# Editing an antibody Fv against NifW

The target is the nitrogenase-stabilizing/protective protein NifW from Rhodospirillum centenum.

Target sequence: MRLIDTLMRLSAAEEFFEVLAVPYDPAVLRVARLHILRRMGERLSGTDLAALPDGAVRALARSALEAAYAEFTRTRPIDARVFQVLKTARHPRGRSFVPLSSLRR

Starting heavy and light chains, each numbered sequentially: VH: QVQLVQSGAEVKKPGSSVKVSCKASGGTFNDYEIHWVRQAPGQGLEWMGGIFLFFGTTDYNQRFKGRVTITADESTSTAYMELSSLRSEDTAVYYCARIDSPKYRFFAFDYWGQGTLVTVSS VL: DIVMTQTPLSLSVTPGQPASISCRSSQSLKLIFLGIQLHWYLQKPGQSPQLLIWFVSKRFSGVPDRFSGSGSGTDFTLKISRVEAEDVGVYYCMQGDYKPYTFGQGTKLEIK

Backbone model:
């Protein structure tokens, strides 16, 4: 079975990460799973994956998934808990995100 | 048992602002999204924007040209929608509604507030 | 923006008879990997909208099985196999695949 056919049959966001060998934080995925899939799909818009060989599909899909996931790792759970008072002082429009990679989990 | 309870009706003059509250009870407030949908008298539904509470990020329908500001106060489980530079055509019922995408695999509004009538007249 | 077009805009039905409402999107609801976020709501007189059908065909909790949804691509349909008096109200389709989220104009169902 071609890789694009496999990807089109997946039903859970976790399966995309596993098939494409992309590591993830389960806490982020629990909350943002559909948003990540929407962003992945948007990043792949305009590319006919069905016309590409499996190697190209894997590279493009992995890159899109990694980029989509990274959009949701900027807010860390530690910041959300430790700075509860500071969160109420910062409006959502003045969002402050710290990449997950800046803290080991 | 999820409930969304909104602030009461308001009468406003053109050029002013209105801020409608939406207090959530039940469920995990931080895990879901609160959105605002309005309905002019005798008309259909129009999405205005929403806030994704876990990340504190907002998204807006560009038709409102930056007149809408959506915020939330986690400590009171309350979301707010402020609409500025009011015009008579902003007269509508304003609903808050939630999307619980962690629980469901959808971007659909499963629970709605009771609505807040905002009347803009001179 | 994706325009959602409903037909008919008004429907008068004898109790016990079927009803069918069509919803057409201005472009295909096919964002890859997300699925078809096509949903139906009922707004009963004097009430807030309530979710009836999600993901084209899935009934929300507590929705009677006389309601069914179907469709793909740009064409979607809500059917009521036997209309009851409590079904009166305005029905809206909505797409959640692309932002801004957009609704159809509504279909008013009345009992004749």
């Amino acid at each position: 079975m071609r890789l694009i056919d496999t990807l089109m049959r997946l039903s859970a966001a976790e399966e995309f990460f596993e098939v494409l060998a992309v590591p993830y934080d389960p806490a982020v995925l629990r909350v943002a799973r559909l948003h990540i899939l929407r962003r992945m799909g948007e990043r792949l818009s305009g590319t006919d994956l069905a016309a590409l060989p499996d190697g190209a599909v894997r590279a493009l899909a992995r890159s899109a998934l990694e980029a989509a996931y990274a959009e949701f790792t900027r807010t860390r759970p530690i910041d959300a808990r430790v700075f509860q008072v500071l969160k109420t002082a910062r409006h959502p429009r003045g969002r402050s995100f710290v990449p997950l990679s800046s803290l080991r989990r | 048992q999820v409930q969304l309870v909104q602030s009461g009706a308001e009468v406003k003059k053109p050029g002013s602002s209105v801020k409608v509250s939406c207090k959530a009870s039940g469920g995990t407030f931080n895990d879901y999204e609160i959105h605002w949908v309005r309905q002019a008298p005798g008309q259909g539904l129009e999405w205005m924007g929403g806030i994704f509470l876990f990340f504190g990020t907002t998204d807006y329908n560009q038709r409102f040209k930056g007149r809408v500001t959506i915020t939330a106060d986690e400590s009171t489980s309350t979301a707010y929608m402020e609409l500025s530079s009011l015009r008579s055509e902003d007269t509508a019922v304003y609903y808050c509604a939630r999307i619980d995408s962690p629980k469901y695999r959808f971007f659909a509004f499963d629970y709605w507030g009771q609505g807040t009538l905002v009347t803009v007249s001179s | 923006d994706i325009v959602m077009t409903q037909t008919p805009l008004s429907l008068s039905v004898t109790p016990g008879q079927p009803a069918s409402i069509s919803c057409r999107s201005s472009q295909s609801l096919k964002l890859i990997f997300l699925g078809i976020q096509l949903h139906w709501y009922l707004q009963k007189p004097g009430q807030s909208p309530q979710l009836l059908i999600w993901f084209v065909s899935k009934r929300f909790s507590g929705v009677p099985d006389r309601f069914s949804g179907s469709g793909s691509g740009t064409d979607f349909t809500l059917k009521i196999s036997r209309v009851e008096a409590e079904d009166v109200g305005v029905y809206y389709c909505m797409q959640g695949d692309y932002k801004p989220y957009t609704f159809g104009q509504g279909t008013k169902l009345e009992i004749k």

All structures and binding effects here are computed rather than measured, and reflect how a predictive model judges each interface.

1. Heavy F54Y+P102T with light D97S, compared with the starting design, produces slightly tighter predicted binding. Heavy Y54 and T102 keep their predecessors' contact with target V31, while T102 adds packing on target R30 and a backbone hydrogen bond to R33. The pose shifts, and heavy R105 no longer sits near the like charge of target R33. Either change may help, whereas light 97 only grazes the target before and after. This mutant becomes the running best.

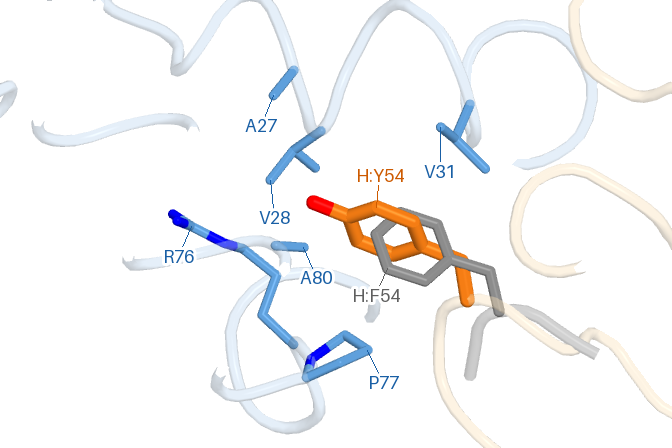
Heavy F54Y near target A27, V28 and V31, with the old side chain gray, the new one orange and target residues blue. Throughout, dashed lines are the polar contacts of just the one model drawn; the text goes by what most predictions agree on, which may be fewer bonds.

2. For the mutant with heavy D31E+Y54W+T102R and light F33M, predicted affinity declines sharply. The model cannot place it reliably, so no new contacts explain the loss. The edits do alter the salt bridge from heavy D31 to target R30 and the ring of light F33, which rests among target M8, F16, M40, G41 and L44.

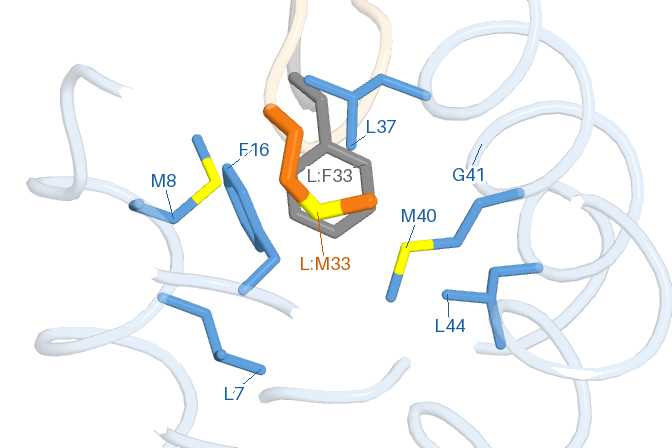
Light F33M beside target M8, F16, M40 and L44.

3. The model says heavy R105G with light F33L weakens the interface. Glycine gives up the arginine's hydrogen bond to the backbone of target S11. Light L33 still reaches target F16 and M40 but misses M8 and L44, suggesting that leucine covers this hydrophobic patch less fully than phenylalanine.

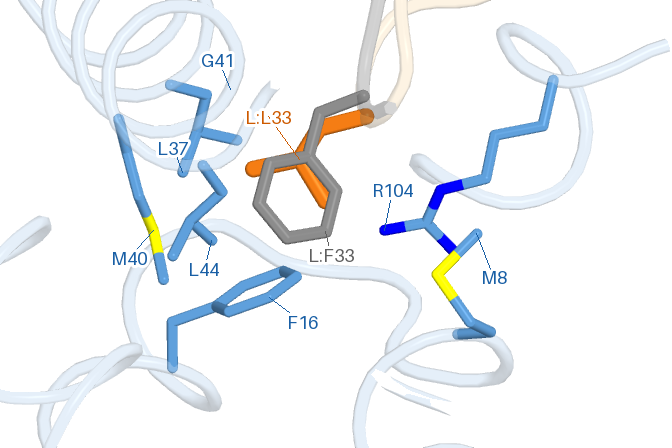
Light F33L among target M8, F16, L37, M40 and L44.

4. With heavy F52V+K103A+R105S, predicted binding deteriorates relative to the running best. Heavy F52 spans target V31, A32, H35 and F72, whereas valine merely brushes H35. The pose shifts, breaking the hydrogen bonds from heavy 105 to target S11 and from light Y101 to target R38. Any of these losses could contribute.

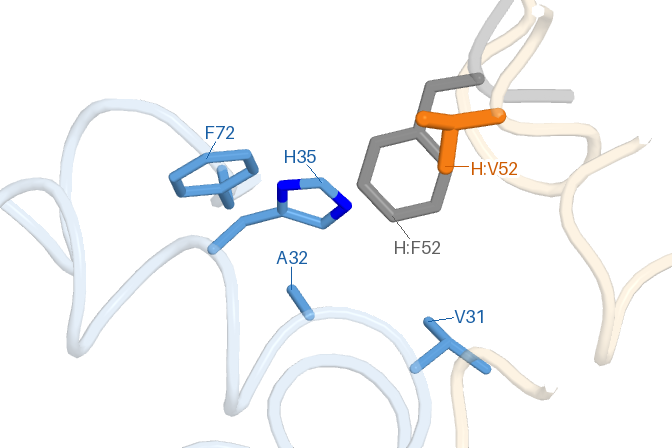
Heavy F52V facing target V31, A32, H35 and F72.

5. Heavy Y54W+S101W+F107Y with light S97Q sends predicted binding far down against the running best. No dependable pose emerges. The small heavy S101 lies close to target R30, V31 and R33 through H35, so tryptophan may not fit there, though this is only an inference.

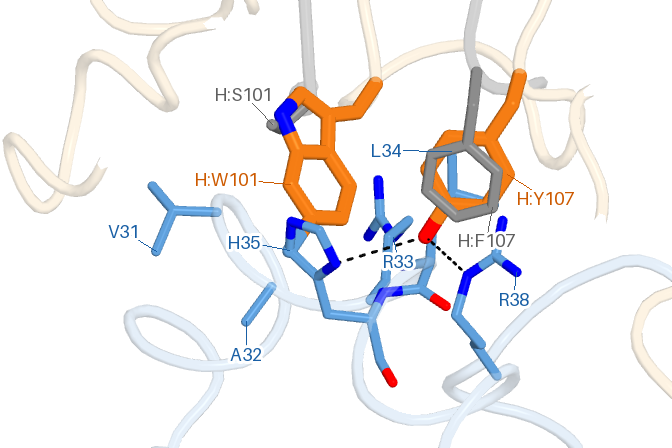
Heavy S101W+F107Y beside target V31, R33, L34, H35 and R38.

6. Predicted affinity after heavy F107E with light L34Q stands below that of the running best. Glutamate forms a salt bridge with target R38 but loses the ring's packing on H35 and R38, and the light-chain glutamine loses contact with target L34. The new charge pair apparently does not repay the lost nonpolar contact.

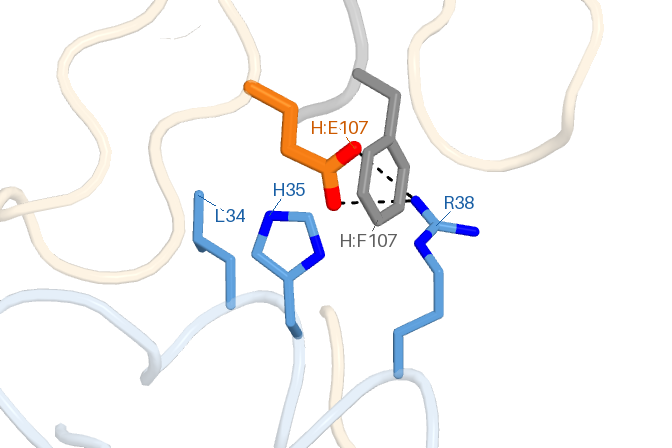
Heavy F107E against target L34, H35 and R38.

7. Heavy R105L with light K99R, compared with the running best, produces slightly looser predicted binding. Leucine trades the hydrogen bond to target S11 for added packing on R33 and L37. Arginine at light 99 keeps a positive charge beside target R38, so any repulsion probably remains, and light Y101 loses its hydrogen bond to that residue.

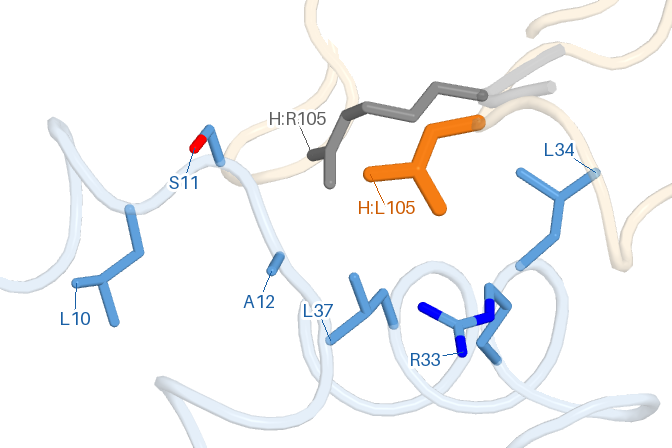
Heavy R105L near target S11, R33, L34 and L37.

8. For the heavy Y54M+T57Y mutant, computed affinity declines. Methionine keeps target V31 and adds R93, while tyrosine reaches target V85. However, in the shifted pose heavy F52 leaves target H35 and heavy F55 leaves target A32. The new contacts may be worth less than those they displace.

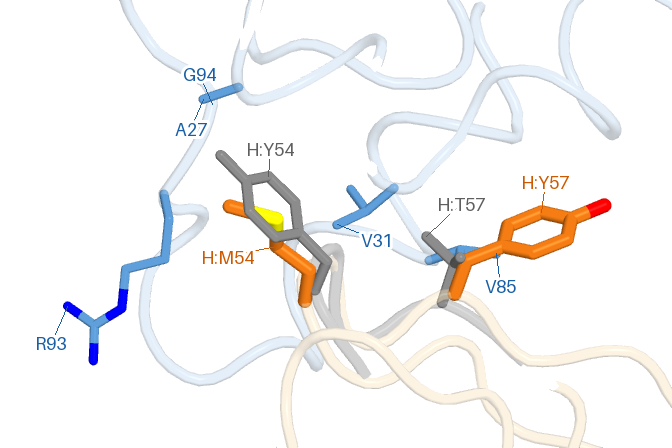
Heavy Y54M+T57Y near target V31, V85 and R93, with the old binder laid onto the new pose.

9. The model says heavy T102W+K103D with light F33V+Y101W greatly weakens the interface. The pose is too uncertain to show why. Plausible costs include shrinking light F33 in its hydrophobic patch and replacing light Y101, a hydrogen-bond partner of target R38.

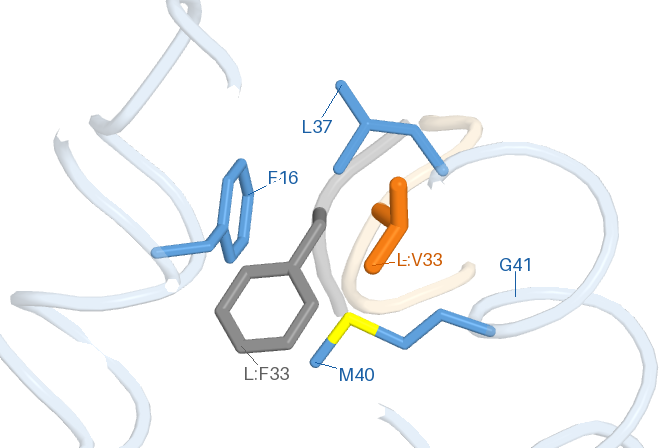
Light F33V near target F16, L37, M40 and G41, with the old binder laid onto the new pose.

10. With heavy T102V and light W54Y, predicted binding persists about unchanged. Valine is close to threonine in shape and keeps both the packing on target R30 and V31 and the backbone hydrogen bond to R33, so the hydroxyl seems dispensable. Light 54, a framework position, has no lasting target contact either way. Neither edit is kept.

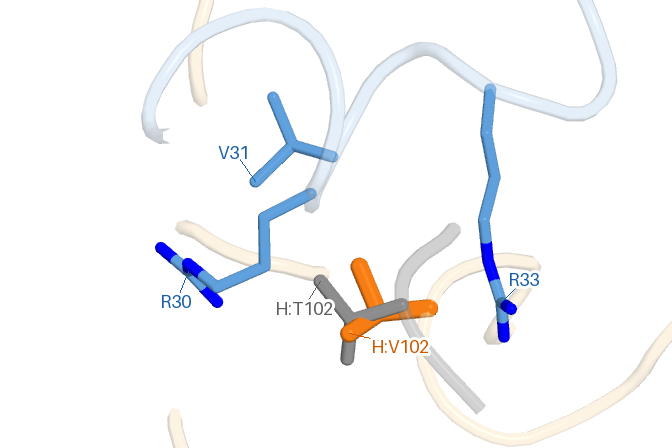
Heavy T102V beside target R30, V31 and R33.

11. Heavy F52I with light K99E sends predicted binding up against the running best. Reversing the charge at light 99 replaces a like-charge encounter with a salt bridge to target R38, and light L31 also settles onto that arginine. Heavy I52 retains only target H35 from the ring's contacts. The charge reversal is thus the likelier cause, though it is not tested alone. Both edits enter the running best.

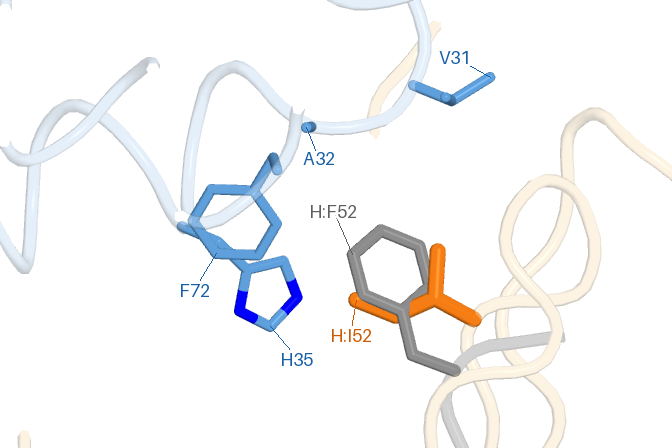
Heavy F52I facing target V31, A32, H35 and F72.

12. Predicted affinity after heavy D31E+F107N with light E99D stands far below that of the running best. Heavy E31 preserves the salt bridge to target R30, but light D99, a methylene shorter than glutamate, loses the one to target R38. Heavy N107 also stops packing on target H35 and R38. Together these suggest that a looser hold around R38 is costly.

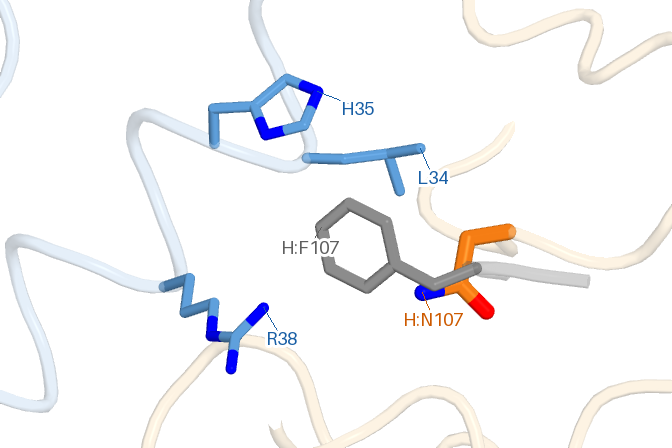
Heavy F107N against target L34, H35 and R38.

13. The model says heavy F55V+K103E leaves the interface about as strong as before. Valine surrenders the ring's packing on target V28, V31, A32 and F72, but heavy I52 moves onto target V31 and F72, perhaps compensating. Heavy E103 finds no steady partner. The running best stays as it is.

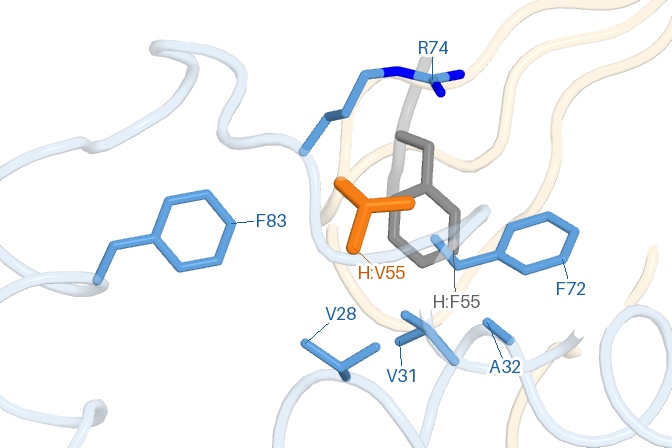
Heavy F55V near target V28, V31, A32 and F72.

14. With heavy K103E and light I36T, predicted binding is essentially unchanged. Heavy E103 only skims target R33 and L34, and light 36 makes no sustained contact with either side chain. Both positions seem peripheral in this pose, and the edits are not carried forward.

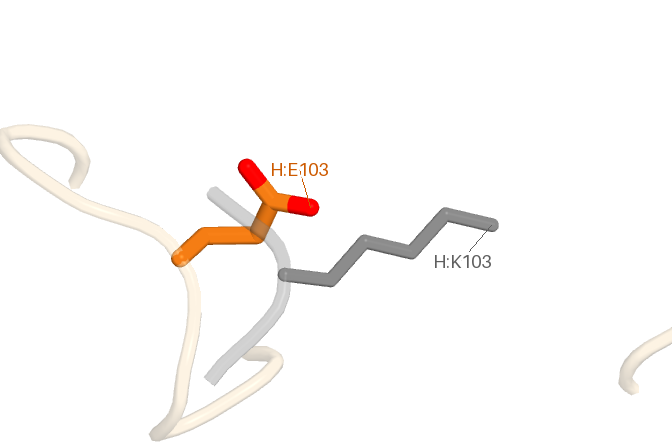
Heavy K103E, with no target residue close enough to be drawn.

15. Heavy Y54F+T102P leaves predicted binding flat against the running best. Restoring these starting residues preserves packing on target V31 from heavy 54, and on target R30 and V31 from heavy 102. Neither hydroxyl appears necessary in this background. The running best retains heavy Y54 and T102.

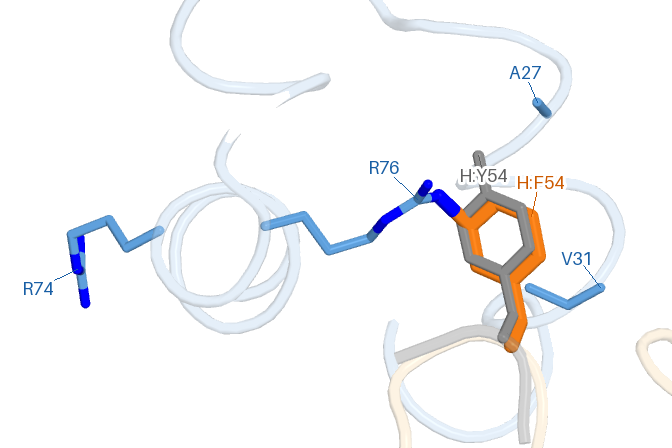
Heavy Y54F beside target A27, V31, R74 and R76.

16. Predicted affinity after heavy Y104V with light I32V+F33Y+Y101Q stands far below that of the running best. Light V32 loses target G41, light Y33 loses target M8, and light Q101 fails to keep the hydrogen bond to target R38. The added hydroxyl at light 33 may suit its nonpolar surroundings poorly, but the pose also shifts and the causes cannot be separated.

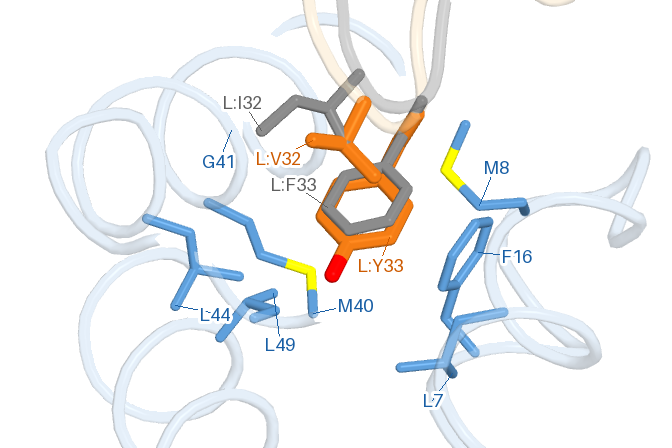
Light I32V+F33Y among target M8, F16, M40, G41 and L44.

17. Heavy F55V+K103E+R105L+F106M, compared with the running best, produces slightly tighter predicted binding. The flexible heavy M106 packs against target L34 and L103, where phenylalanine only grazes L34. Heavy E103 now forms a salt bridge with target R95, heavy V55 keeps target V28, and heavy L105 has no steady contact. Since F55V+K103E is neutral in mutant 13, the gain seems to need one or both of the other edits. This mutant becomes the running best.

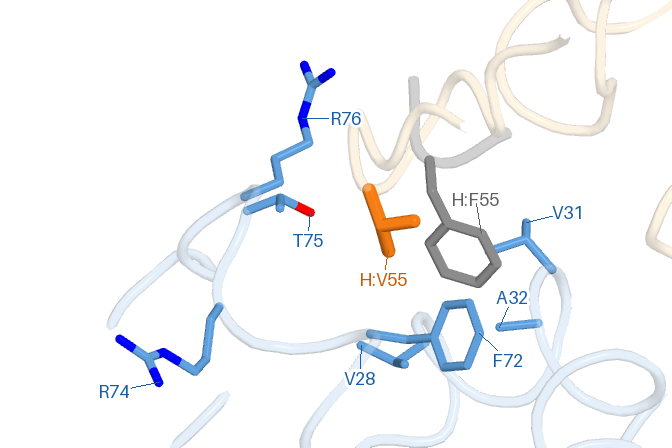
Heavy F55V near target V28, V31, F72 and T75.

18. For the mutant with heavy Y54W+T57Q and light F33Q, predicted affinity declines steeply. Both heavy residues gain contacts, including hydrogen bonds to target R76 and T75, respectively. Light Q33, however, bonds to the backbone of target M8 and abandons M40, G41 and L44. A polar amide is probably a poor substitute for a ring on this patch.

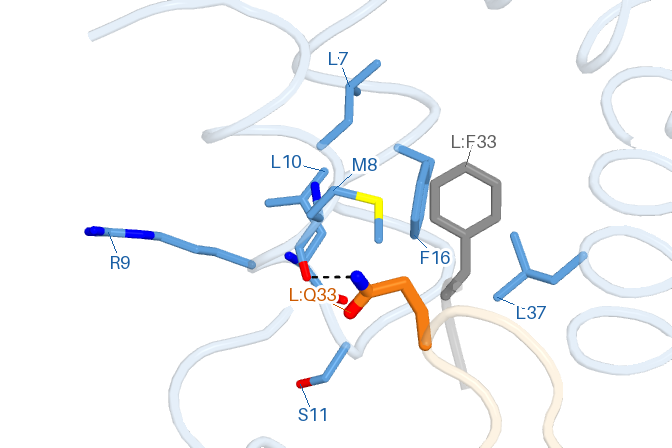
Light F33Q beside target M8, L10 and F16.

19. The model says heavy L53P+V55F+G56D+M106L weakens the interface. Heavy F55 regains broad packing, and heavy D56 pairs with target R81 and R93. Yet heavy L106 loses the packing on target L34 and L103, and heavy I52 slips off target V31 and F72. Proline makes no steady contact but may reshape the loop. These edits are not kept.

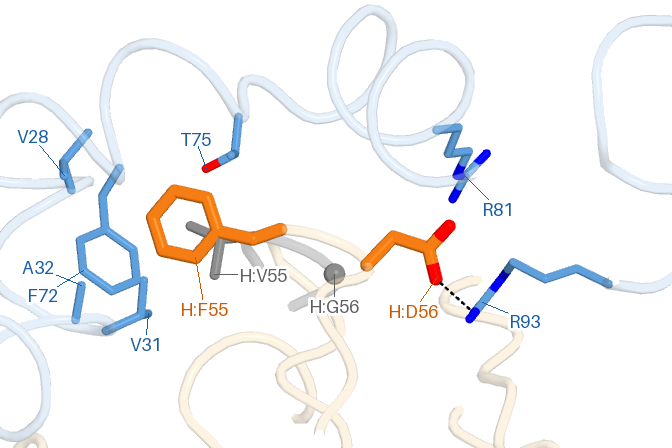
Heavy V55F+G56D near target V31, F72, R81 and R93, with the old binder laid onto the new pose.

The best design overall is mutant 17, predicted to bind far better than the start, with moderate confidence in its modelled interface. It carries heavy F52I+F54Y+F55V+P102T+K103E+R105L+F106M and light D97S+K99E.

Final sequences: VH: QVQLVQSGAEVKKPGSSVKVSCKASGGTFNDYEIHWVRQAPGQGLEWMGGIILYVGTTDYNQRFKGRVTITADESTSTAYMELSSLRSEDTAVYYCARIDSTEYLMFAFDYWGQGTLVTVSS VL: DIVMTQTPLSLSVTPGQPASISCRSSQSLKLIFLGIQLHWYLQKPGQSPQLLIWFVSKRFSGVPDRFSGSGSGTDFTLKISRVEAEDVGVYYCMQGSYEPYTFGQGTKLEIK

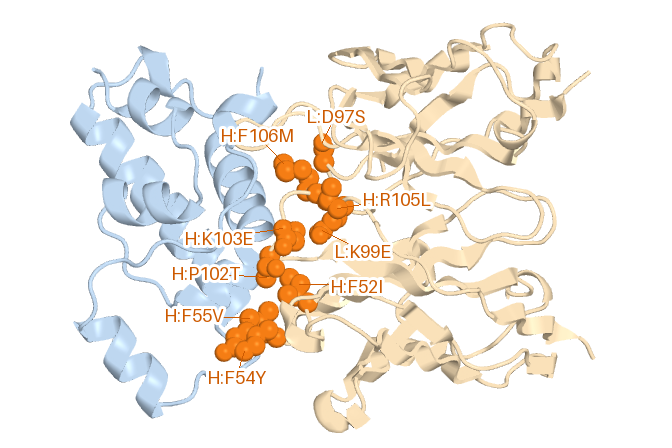
The whole final complex, with the target pale blue, the binder pale orange and side chains that differ from the start as orange spheres.

Against NifW, the predictions favor a binder that covers the hydrophobic patch around target M8, F16, M40 and L44 and surrounds target R38. The patch is best served by phenylalanine at light 33: every mutant replacing it fares worse, although each also carries other edits. Around target R38, the favored set is phenylalanine at heavy 107 for packing, tyrosine at light 101 for a hydrogen bond, and glutamate at light 99 for its negative charge and reach.

In support, the favored design places acidic heavy 31 and 103 opposite target R30 and R95, isoleucine at heavy 52 against target V31, H35 and F72, and methionine at heavy 106 against target L34 and L103. Heavy 54 accepts phenylalanine or tyrosine, and heavy 102 accepts compact threonine, valine or proline. With the caution that edits come in groups, the predictions disfavor polar replacements at light 33 or heavy 107, positive charge at light 99, tryptophan at heavy 54, bulky residues at heavy 101 or 102, and new outlying contacts gained at the expense of central packing.